User: The target is a TIGR04076 family protein from unclassified candidate division Zixibacteria.

Target sequence: MDYTVDITVKEIRGKGECPIGHKVGEVFHIGDGKLCQWATHTMMPFATALRFGGFVPWKETKQDEMEVSCPDPDNVVVFKLTRRPKN

Starting minibinder: SNLSRAERIRLELEAFREGIENLLKDPEKREEYRRDRKNISPEDRRELEREIDRKARAYREMGLENAREVAEEIVYPSYALSQVLN

The predicted pose of the binder on its target:
């Protein structure tokens, strides 16, 4: 399966400097040139699992979405990843 | 009351591997992925190695065994997939 994965900025704390347009609610996609490498690589395992129909084993419900934050202490941006069918 | 951070990373890698396995079932994506895994500029490789060092350090602090290998298995495929996903 090949899905579209929407990346939405859910929450910004402190010095969230990675993504361009640090507004809550903005939507990005990997490869559109608006996410820094750290954010991209932090989200990539989840984005890849979602895009190709995988499961996230630690979630019991809502396998079509998940929340990811950067593990770097200096990065405080929380992203919501949502998959939807390609049109 | 929750999964350890190390356990979450291991499950993350497992989910990543499954996504990559599914991608590799498409011959065109497989060839593009393999090409992008091999064709890394010296500048990009240096930046990826710095990211691997940072992730490995964080993973060691979480108690993850083979921290550098895990960081490599996340960082290098992520670089290649950012090309394929475009």

Expert: All structures and binding outcomes here are computed predictions, not measurements.

User: What happens with Asn22Asp and Leu48Tyr in the binder?

Expert: Asn22 hydrogen-bonds to the backbone of target Phe52, and Leu48 grazes target Gln37 and His41. Predicted affinity decreases sharply, so the start remains the incumbent. No reliable pose emerges; a lost hydrogen-bond donor or crowding by tyrosine could be responsible.

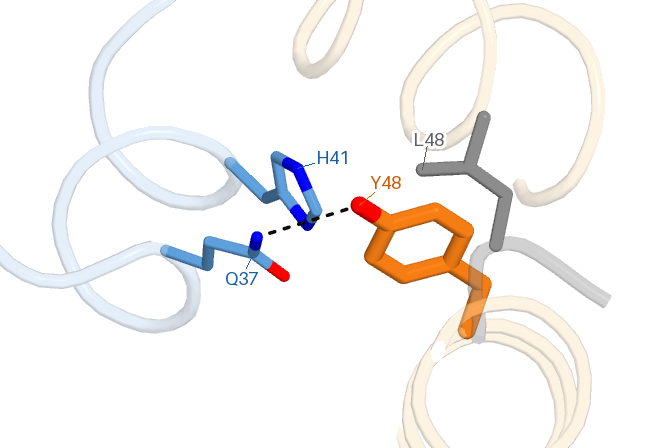
Leu48Tyr, with the old side chain gray, the new one orange, and target Gln37 and His41 blue. Each close-up shows one of several predicted models, with close polar atoms joined by dashes; only those that persist from model to model count as bonds in the text.

User: And Arg5Ile, Gly19Thr and Arg54Pro?

Expert: Arg5 has no stable contact, Gly19 skims target Thr48, Ala49 and Phe52, and Arg54 rests on target Trp38. The variant ranks far lower, without a convincing pose. Proline may disrupt helix 3, and threonine may not fit where glycine does.

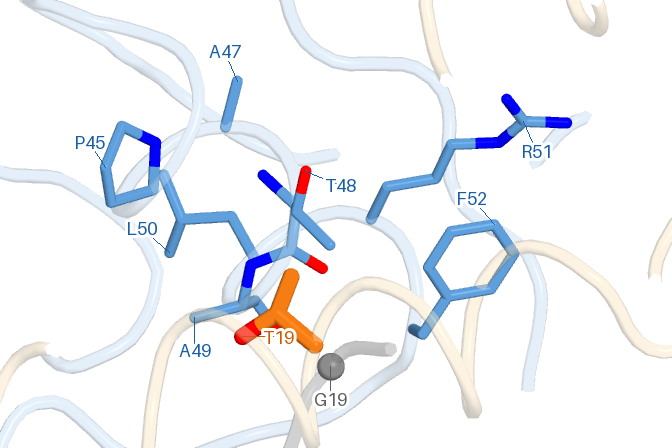
Gly19Thr, overlaid on the earlier pose, near target Thr48, Ala49 and Phe52.

User: What about Lys55Arg with Leu85Phe?

Expert: Lys55 brushes target Thr42, while Leu85 lies against target Ile30, Met44, Arg51 and Phe52. Predicted binding is stronger, making this the incumbent. Arg55 contacts target Trp38, His41 and Thr42, hydrogen-bonding to Thr42 and the Trp38 backbone. Phe85 trades target Phe52 for Ala47 and adds a backbone hydrogen bond to Arg51. Either mutation could supply the gain.

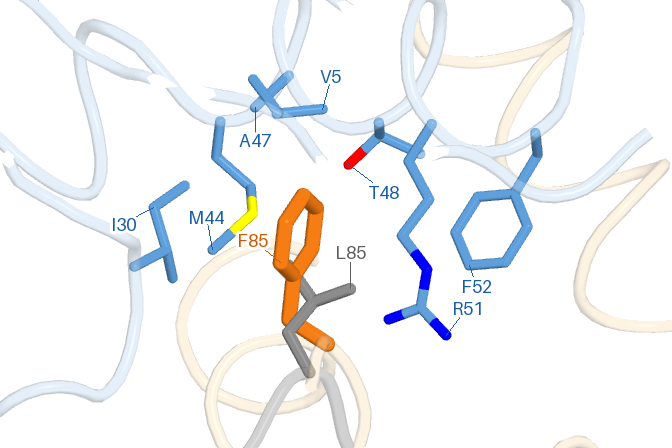
Leu85Phe among target Ile30, Met44, Ala47 and Arg51.

User: How do Arg8Lys, Leu11Lys and Glu12Phe fare?

Expert: In helix 1, Leu11 and, faintly, Arg8 touch target Trp58, while Glu12 meets target Phe46. Predicted affinity decreases. Lys8 and Phe12 gain packing, but Lys11 only grazes target Pro57, and binder Glu51 loses its hydrogen bond to target Gln37. Losing leucine's nonpolar contact may outweigh the gains.

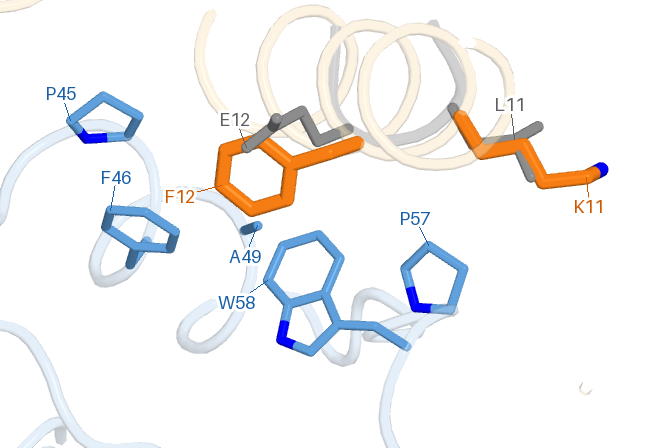
Glu12Phe and Leu11Lys near target Phe46, Pro57 and Trp58, with the old binder overlaid on the new pose.

User: What of Glu47Gln, Leu81Val and Ser82Trp?

Expert: Glu47 skims target Gln37; Leu81 and, lightly, Ser82 contact target Met44. The set is predicted to be very damaging. Val81 reaches target Met44 and Thr48, and Trp82 target Thr40 and Met44. Despite new polar contacts elsewhere, binder Phe16 leaves Met44 and binder Glu51 loses its hydrogen bonds, perhaps because bulky tryptophan disturbs the fit.

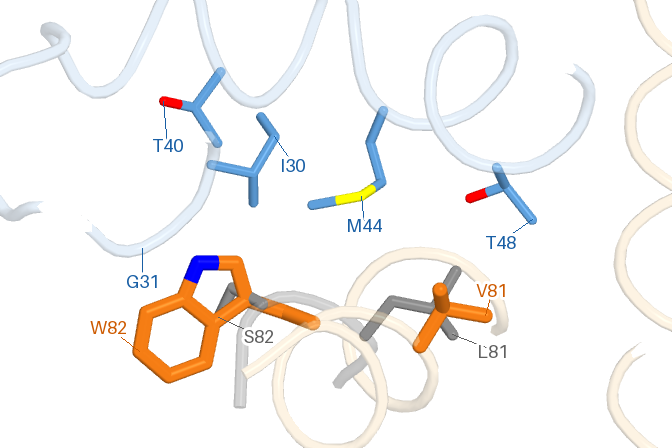
Leu81Val and Ser82Trp beside target Thr40, Met44 and Thr48.

User: And Ile20Leu with Arg55Val?

Expert: Ile20 brushes target Thr48, and Arg55 engages target Trp38, His41 and Thr42. Predicted binding is much weaker, with no dependable pose. Valine cannot reproduce arginine's reach or hydrogen bonds, a plausible cause.

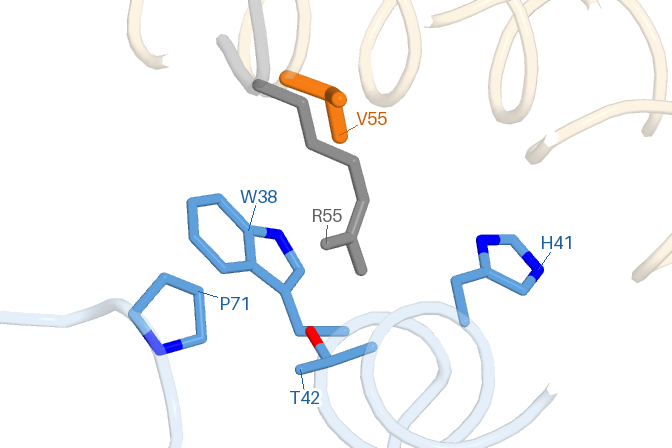
Arg55Val near target Trp38, His41 and Thr42.

User: What do Glu61Arg and Ser78Ala do?

Expert: Glu61 grazes target Pro73; Ser78 sits against target His41 and Met44. The pair is predicted to diminish binding. Ala78 keeps those contacts, and Arg61 has no steady partner. Binder Glu51 loses target Gln37 and binder Arg55 stops packing against target Trp38, suggesting an indirect effect.

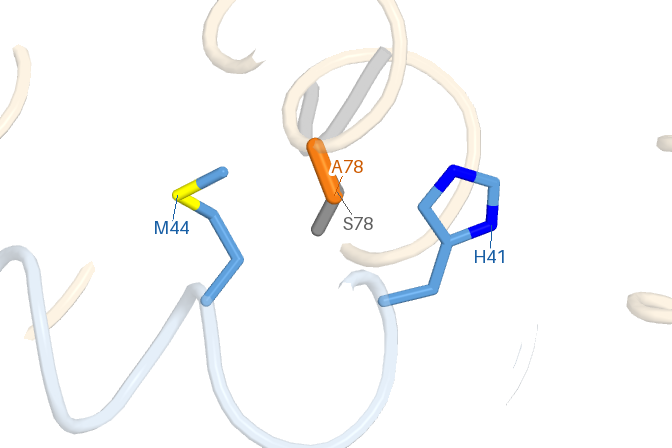
Ser78Ala beside target His41 and Met44.

User: How about Glu12Lys, Phe16Val and Glu61Val?

Expert: Glu12 meets target Phe46, Phe16 covers target Met44, Pro45 and Thr48, and Glu61 skims target Pro73. This variant ranks far lower and cannot be placed reliably. Valine may be too small to cover that largely nonpolar patch.

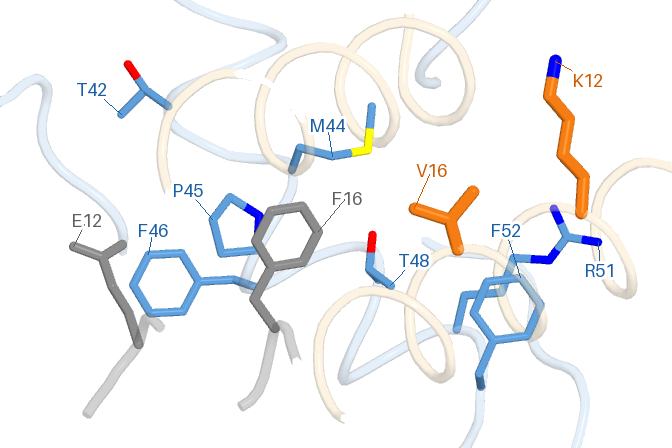
Glu12Lys and Phe16Val, overlaid on the earlier pose, near target Met44, Pro45 and Phe46.

User: And Glu12Phe, Phe16Val and Arg54Lys?

Expert: Glu12 and Phe16 sit as before; Arg54 contacts target Trp38 and forms a salt bridge with target Asp72. Predicted affinity decreases steeply, and the pose is uncertain. Phe16Val is again a suspect, though never tested alone.

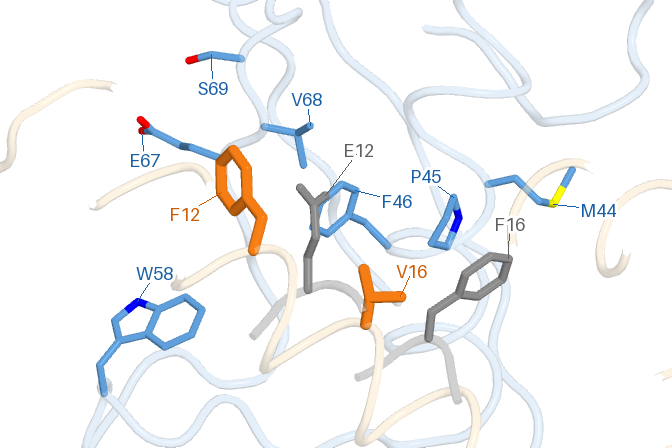
Glu12Phe and Phe16Val near target Met44, Pro45, Phe46 and Trp58.

User: What about Glu47Arg with Ala58Asn?

Expert: In helix 3, Glu47 brushes target Gln37, and Ala58 target Pro71. Predicted binding is weaker. Asn58 makes no lasting contact. Arg47 hydrogen-bonds to Gln37 while binder Glu51 loses that partner, so the new bond may merely replace an old one.

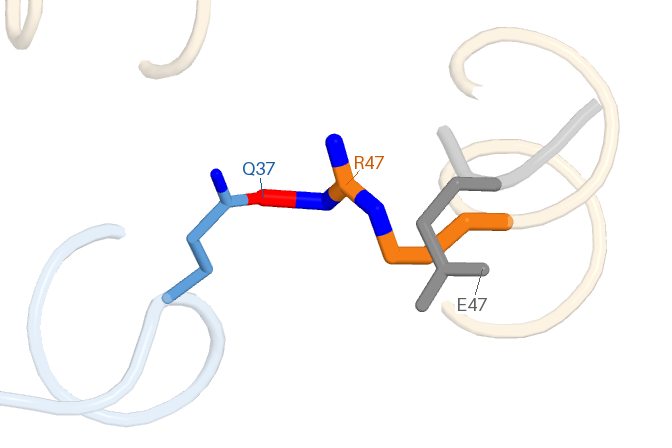
Glu47Arg beside target Gln37.

User: How does Glu12Phe do with Ala15Ser?

Expert: Glu12 rests on target Phe46, and Ala15 grazes target Pro45, Ala49 and Pro57. The pair is predicted to boost binding and joins the incumbent. The pose shifts: Phe12 contacts target Pro45, Phe46, Ala49 and Pro57, while Ser15 meets target Gly54 and hydrogen-bonds to the Phe55 backbone. Binder Leu3 and Arg8 also reach Phe55, though some older contacts disappear. The ring and hydroxyl may together favor this arrangement.

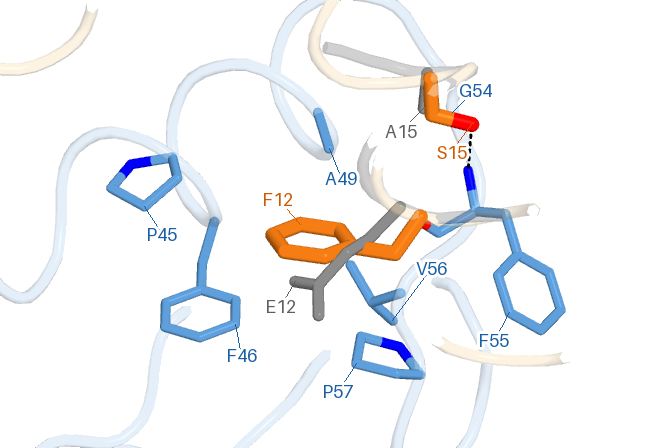
Glu12Phe and Ala15Ser near target Pro45, Phe46 and Phe55, with the old binder overlaid on the new pose.

User: And Ser1Ala with Asp44Ala?

Expert: Ser1 has no steady partner, and Asp44 skims target Gln37. The variant ranks lower. Ala1 just reaches target Glu60, and Ala44 has no stable contact; these small differences do not explain the result.

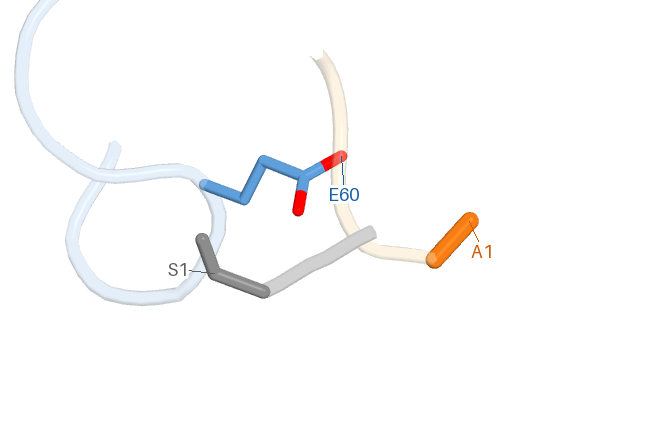
Ser1Ala near target Glu60, with the old binder overlaid on the new pose.

User: What follows from Arg8Lys, Glu18Gln and Asn22Arg?

Expert: Arg8 lies against target Phe55 and Pro57, Glu18 has no regular contact, and Asn22 meets target Phe52. Predicted affinity increases, and this becomes the incumbent. Lys8 contacts target Phe55 and Glu60, Gln18 stays free, and Arg22 keeps Phe52. Added positive charge might help, but no mutation can be credited individually.

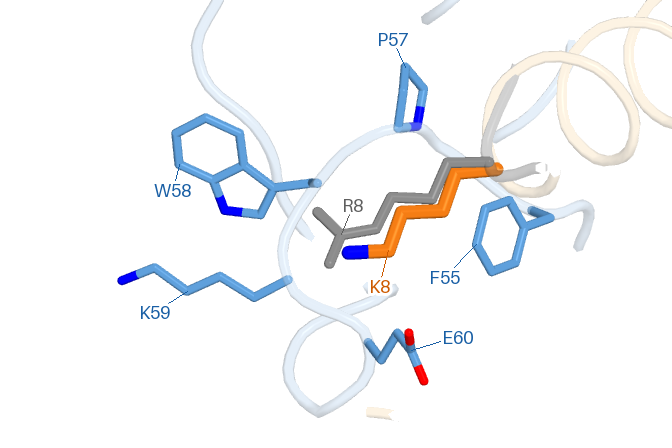
Arg8Lys near target Phe55, Pro57 and Glu60.

User: What about Ser15Gln, Asp44Ile and Glu47Asp?

Expert: Ser15 engages target Gly54 and Phe55, while Asp44 and Glu47 now rest on target Trp38. The combination is predicted to be damaging. Gln15 keeps the backbone hydrogen bond and Asp47 keeps Trp38, but Ile44 disengages, as do binder Ser1 and Leu3. The longer glutamine may displace helix 1.

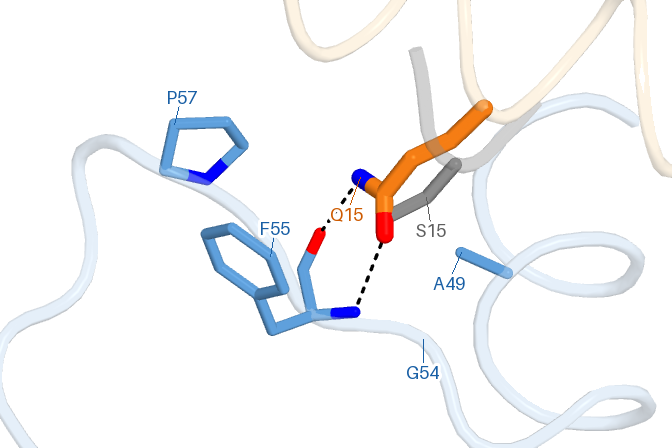
Ser15Gln beside target Gly54 and Phe55.

User: And Asp44Asn with Ile74Arg?

Expert: Asp44 touches target Trp38, and Ile74, in helix 4, target Pro45. Predicted binding is far weaker, with no trustworthy pose. Placing a charge against nonpolar proline is a possible cause.

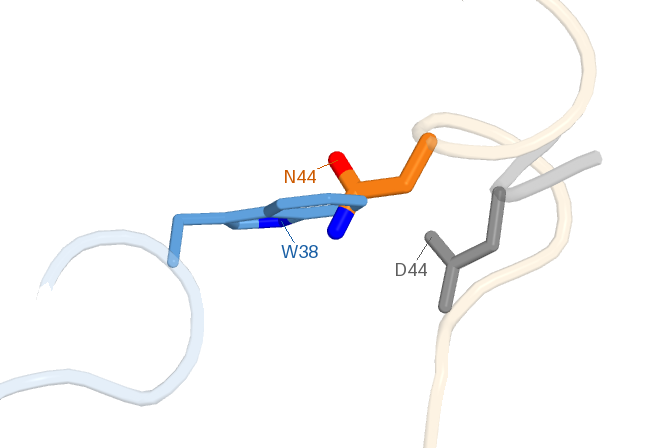
Asp44Asn, overlaid on the earlier pose, near target Trp38.

User: How do Gly19Lys, Glu51Gln and Arg55Tyr compare?

Expert: Gly19 grazes target Thr48 and Phe52, Glu51 hydrogen-bonds to target His41, and Arg55 now only brushes target Phe46. The variant ranks much lower and lacks a credible pose. As with threonine, there may be no room for lysine at position 19, though the other mutations could contribute.

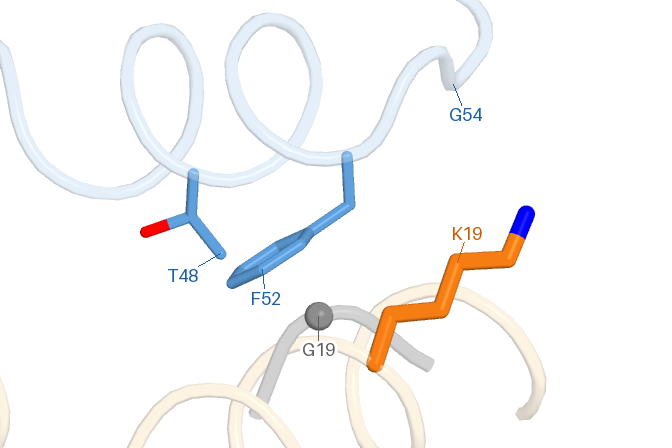
Gly19Lys, overlaid on the earlier pose, near target Thr48, Phe52 and Gly54.

User: What of Leu23Thr and Leu81Met?

Expert: Leu23 lies against target Thr48 and Phe52, and Leu81 against target Met44. They are predicted to diminish binding greatly when mutated together. Met81 keeps its partner, but Thr23 only skims target Arg51 and Phe52, pointing to lost hydrophobic packing. Binder Ser1 and Leu3 also lose contact.

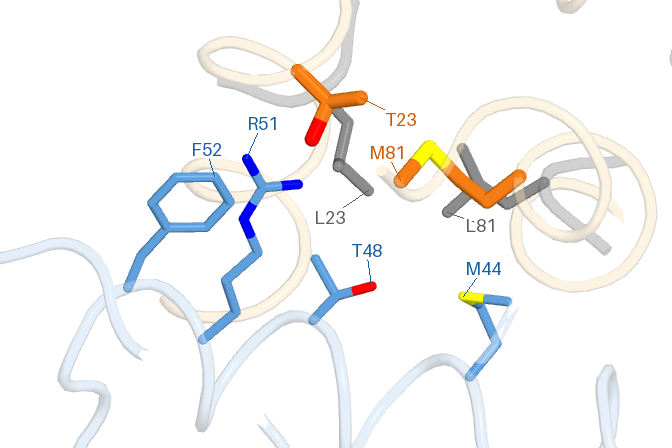
Leu23Thr and Leu81Met near target Met44, Thr48 and Phe52.

User: And Ile9Val, Glu47Gln and Ile74Tyr?

Expert: Ile9 grazes target Pro57, Glu47 meets target Trp38, and Ile74 target Pro45. The set is predicted to be tolerated, ranking about level, so the incumbent stays. Val9 has no steady contact, while Gln47 and Tyr74 keep their partners. Tyrosine's ring probably supplies nonpolar packing that arginine cannot match.

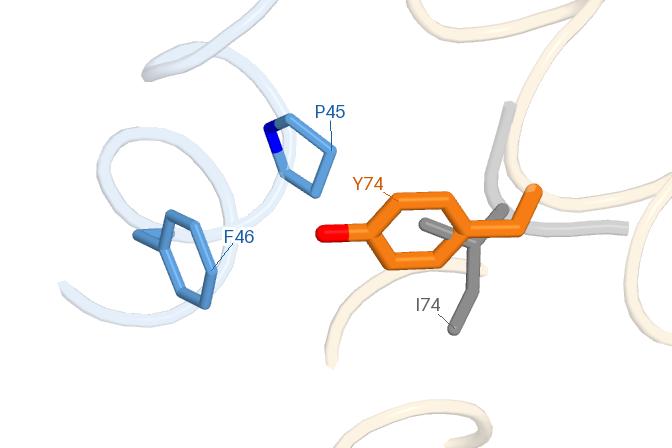
Ile74Tyr beside target Pro45 and Phe46.

User: Which design ranks highest, and what does this target want?

Expert: The incumbent, carrying Arg8Lys, Glu12Phe, Ala15Ser, Glu18Gln, Asn22Arg, Lys55Arg and Leu85Phe, ranks far above the start and has a confidently modelled interface.

Final sequence: SNLSRAEKIRLFLESFRQGIERLLKDPEKREEYRRDRKNISPEDRRELEREIDRRARAYREMGLENAREVAEEIVYPSYALSQVFN

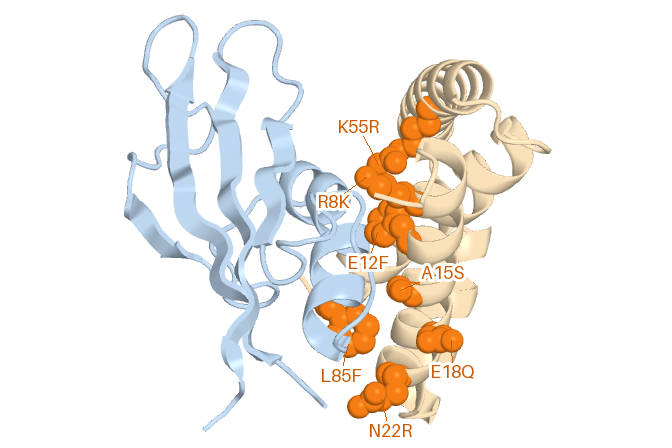
The final complex, with the target pale blue, the binder pale orange and mutated side chains as orange spheres.

The predictions favor hydrophobic side chains over the target's Pro45, Phe46, Thr48 and Phe52: binder Phe12, Phe16 and Leu23, with isoleucine or tyrosine at 74. Binder Leu81 covers target Met44. Small residues appear to suit the close approaches, with binder Ser15 bonding to the target's Phe55 backbone and glycine at 19. Binder Glu51 and Ser78 offer hydrogen bonds to target His41, while binder Asp44, Glu47, Leu48 and Tyr79 surround target Trp38.

The predictions disfavor variants that shrink binder positions 16 or 23, enlarge Ser15, Gly19 or Ser82, put charge at 11 or 74, replace Asp44, or place proline in helix 3. Because the mutations come in groups, each preference remains an inference.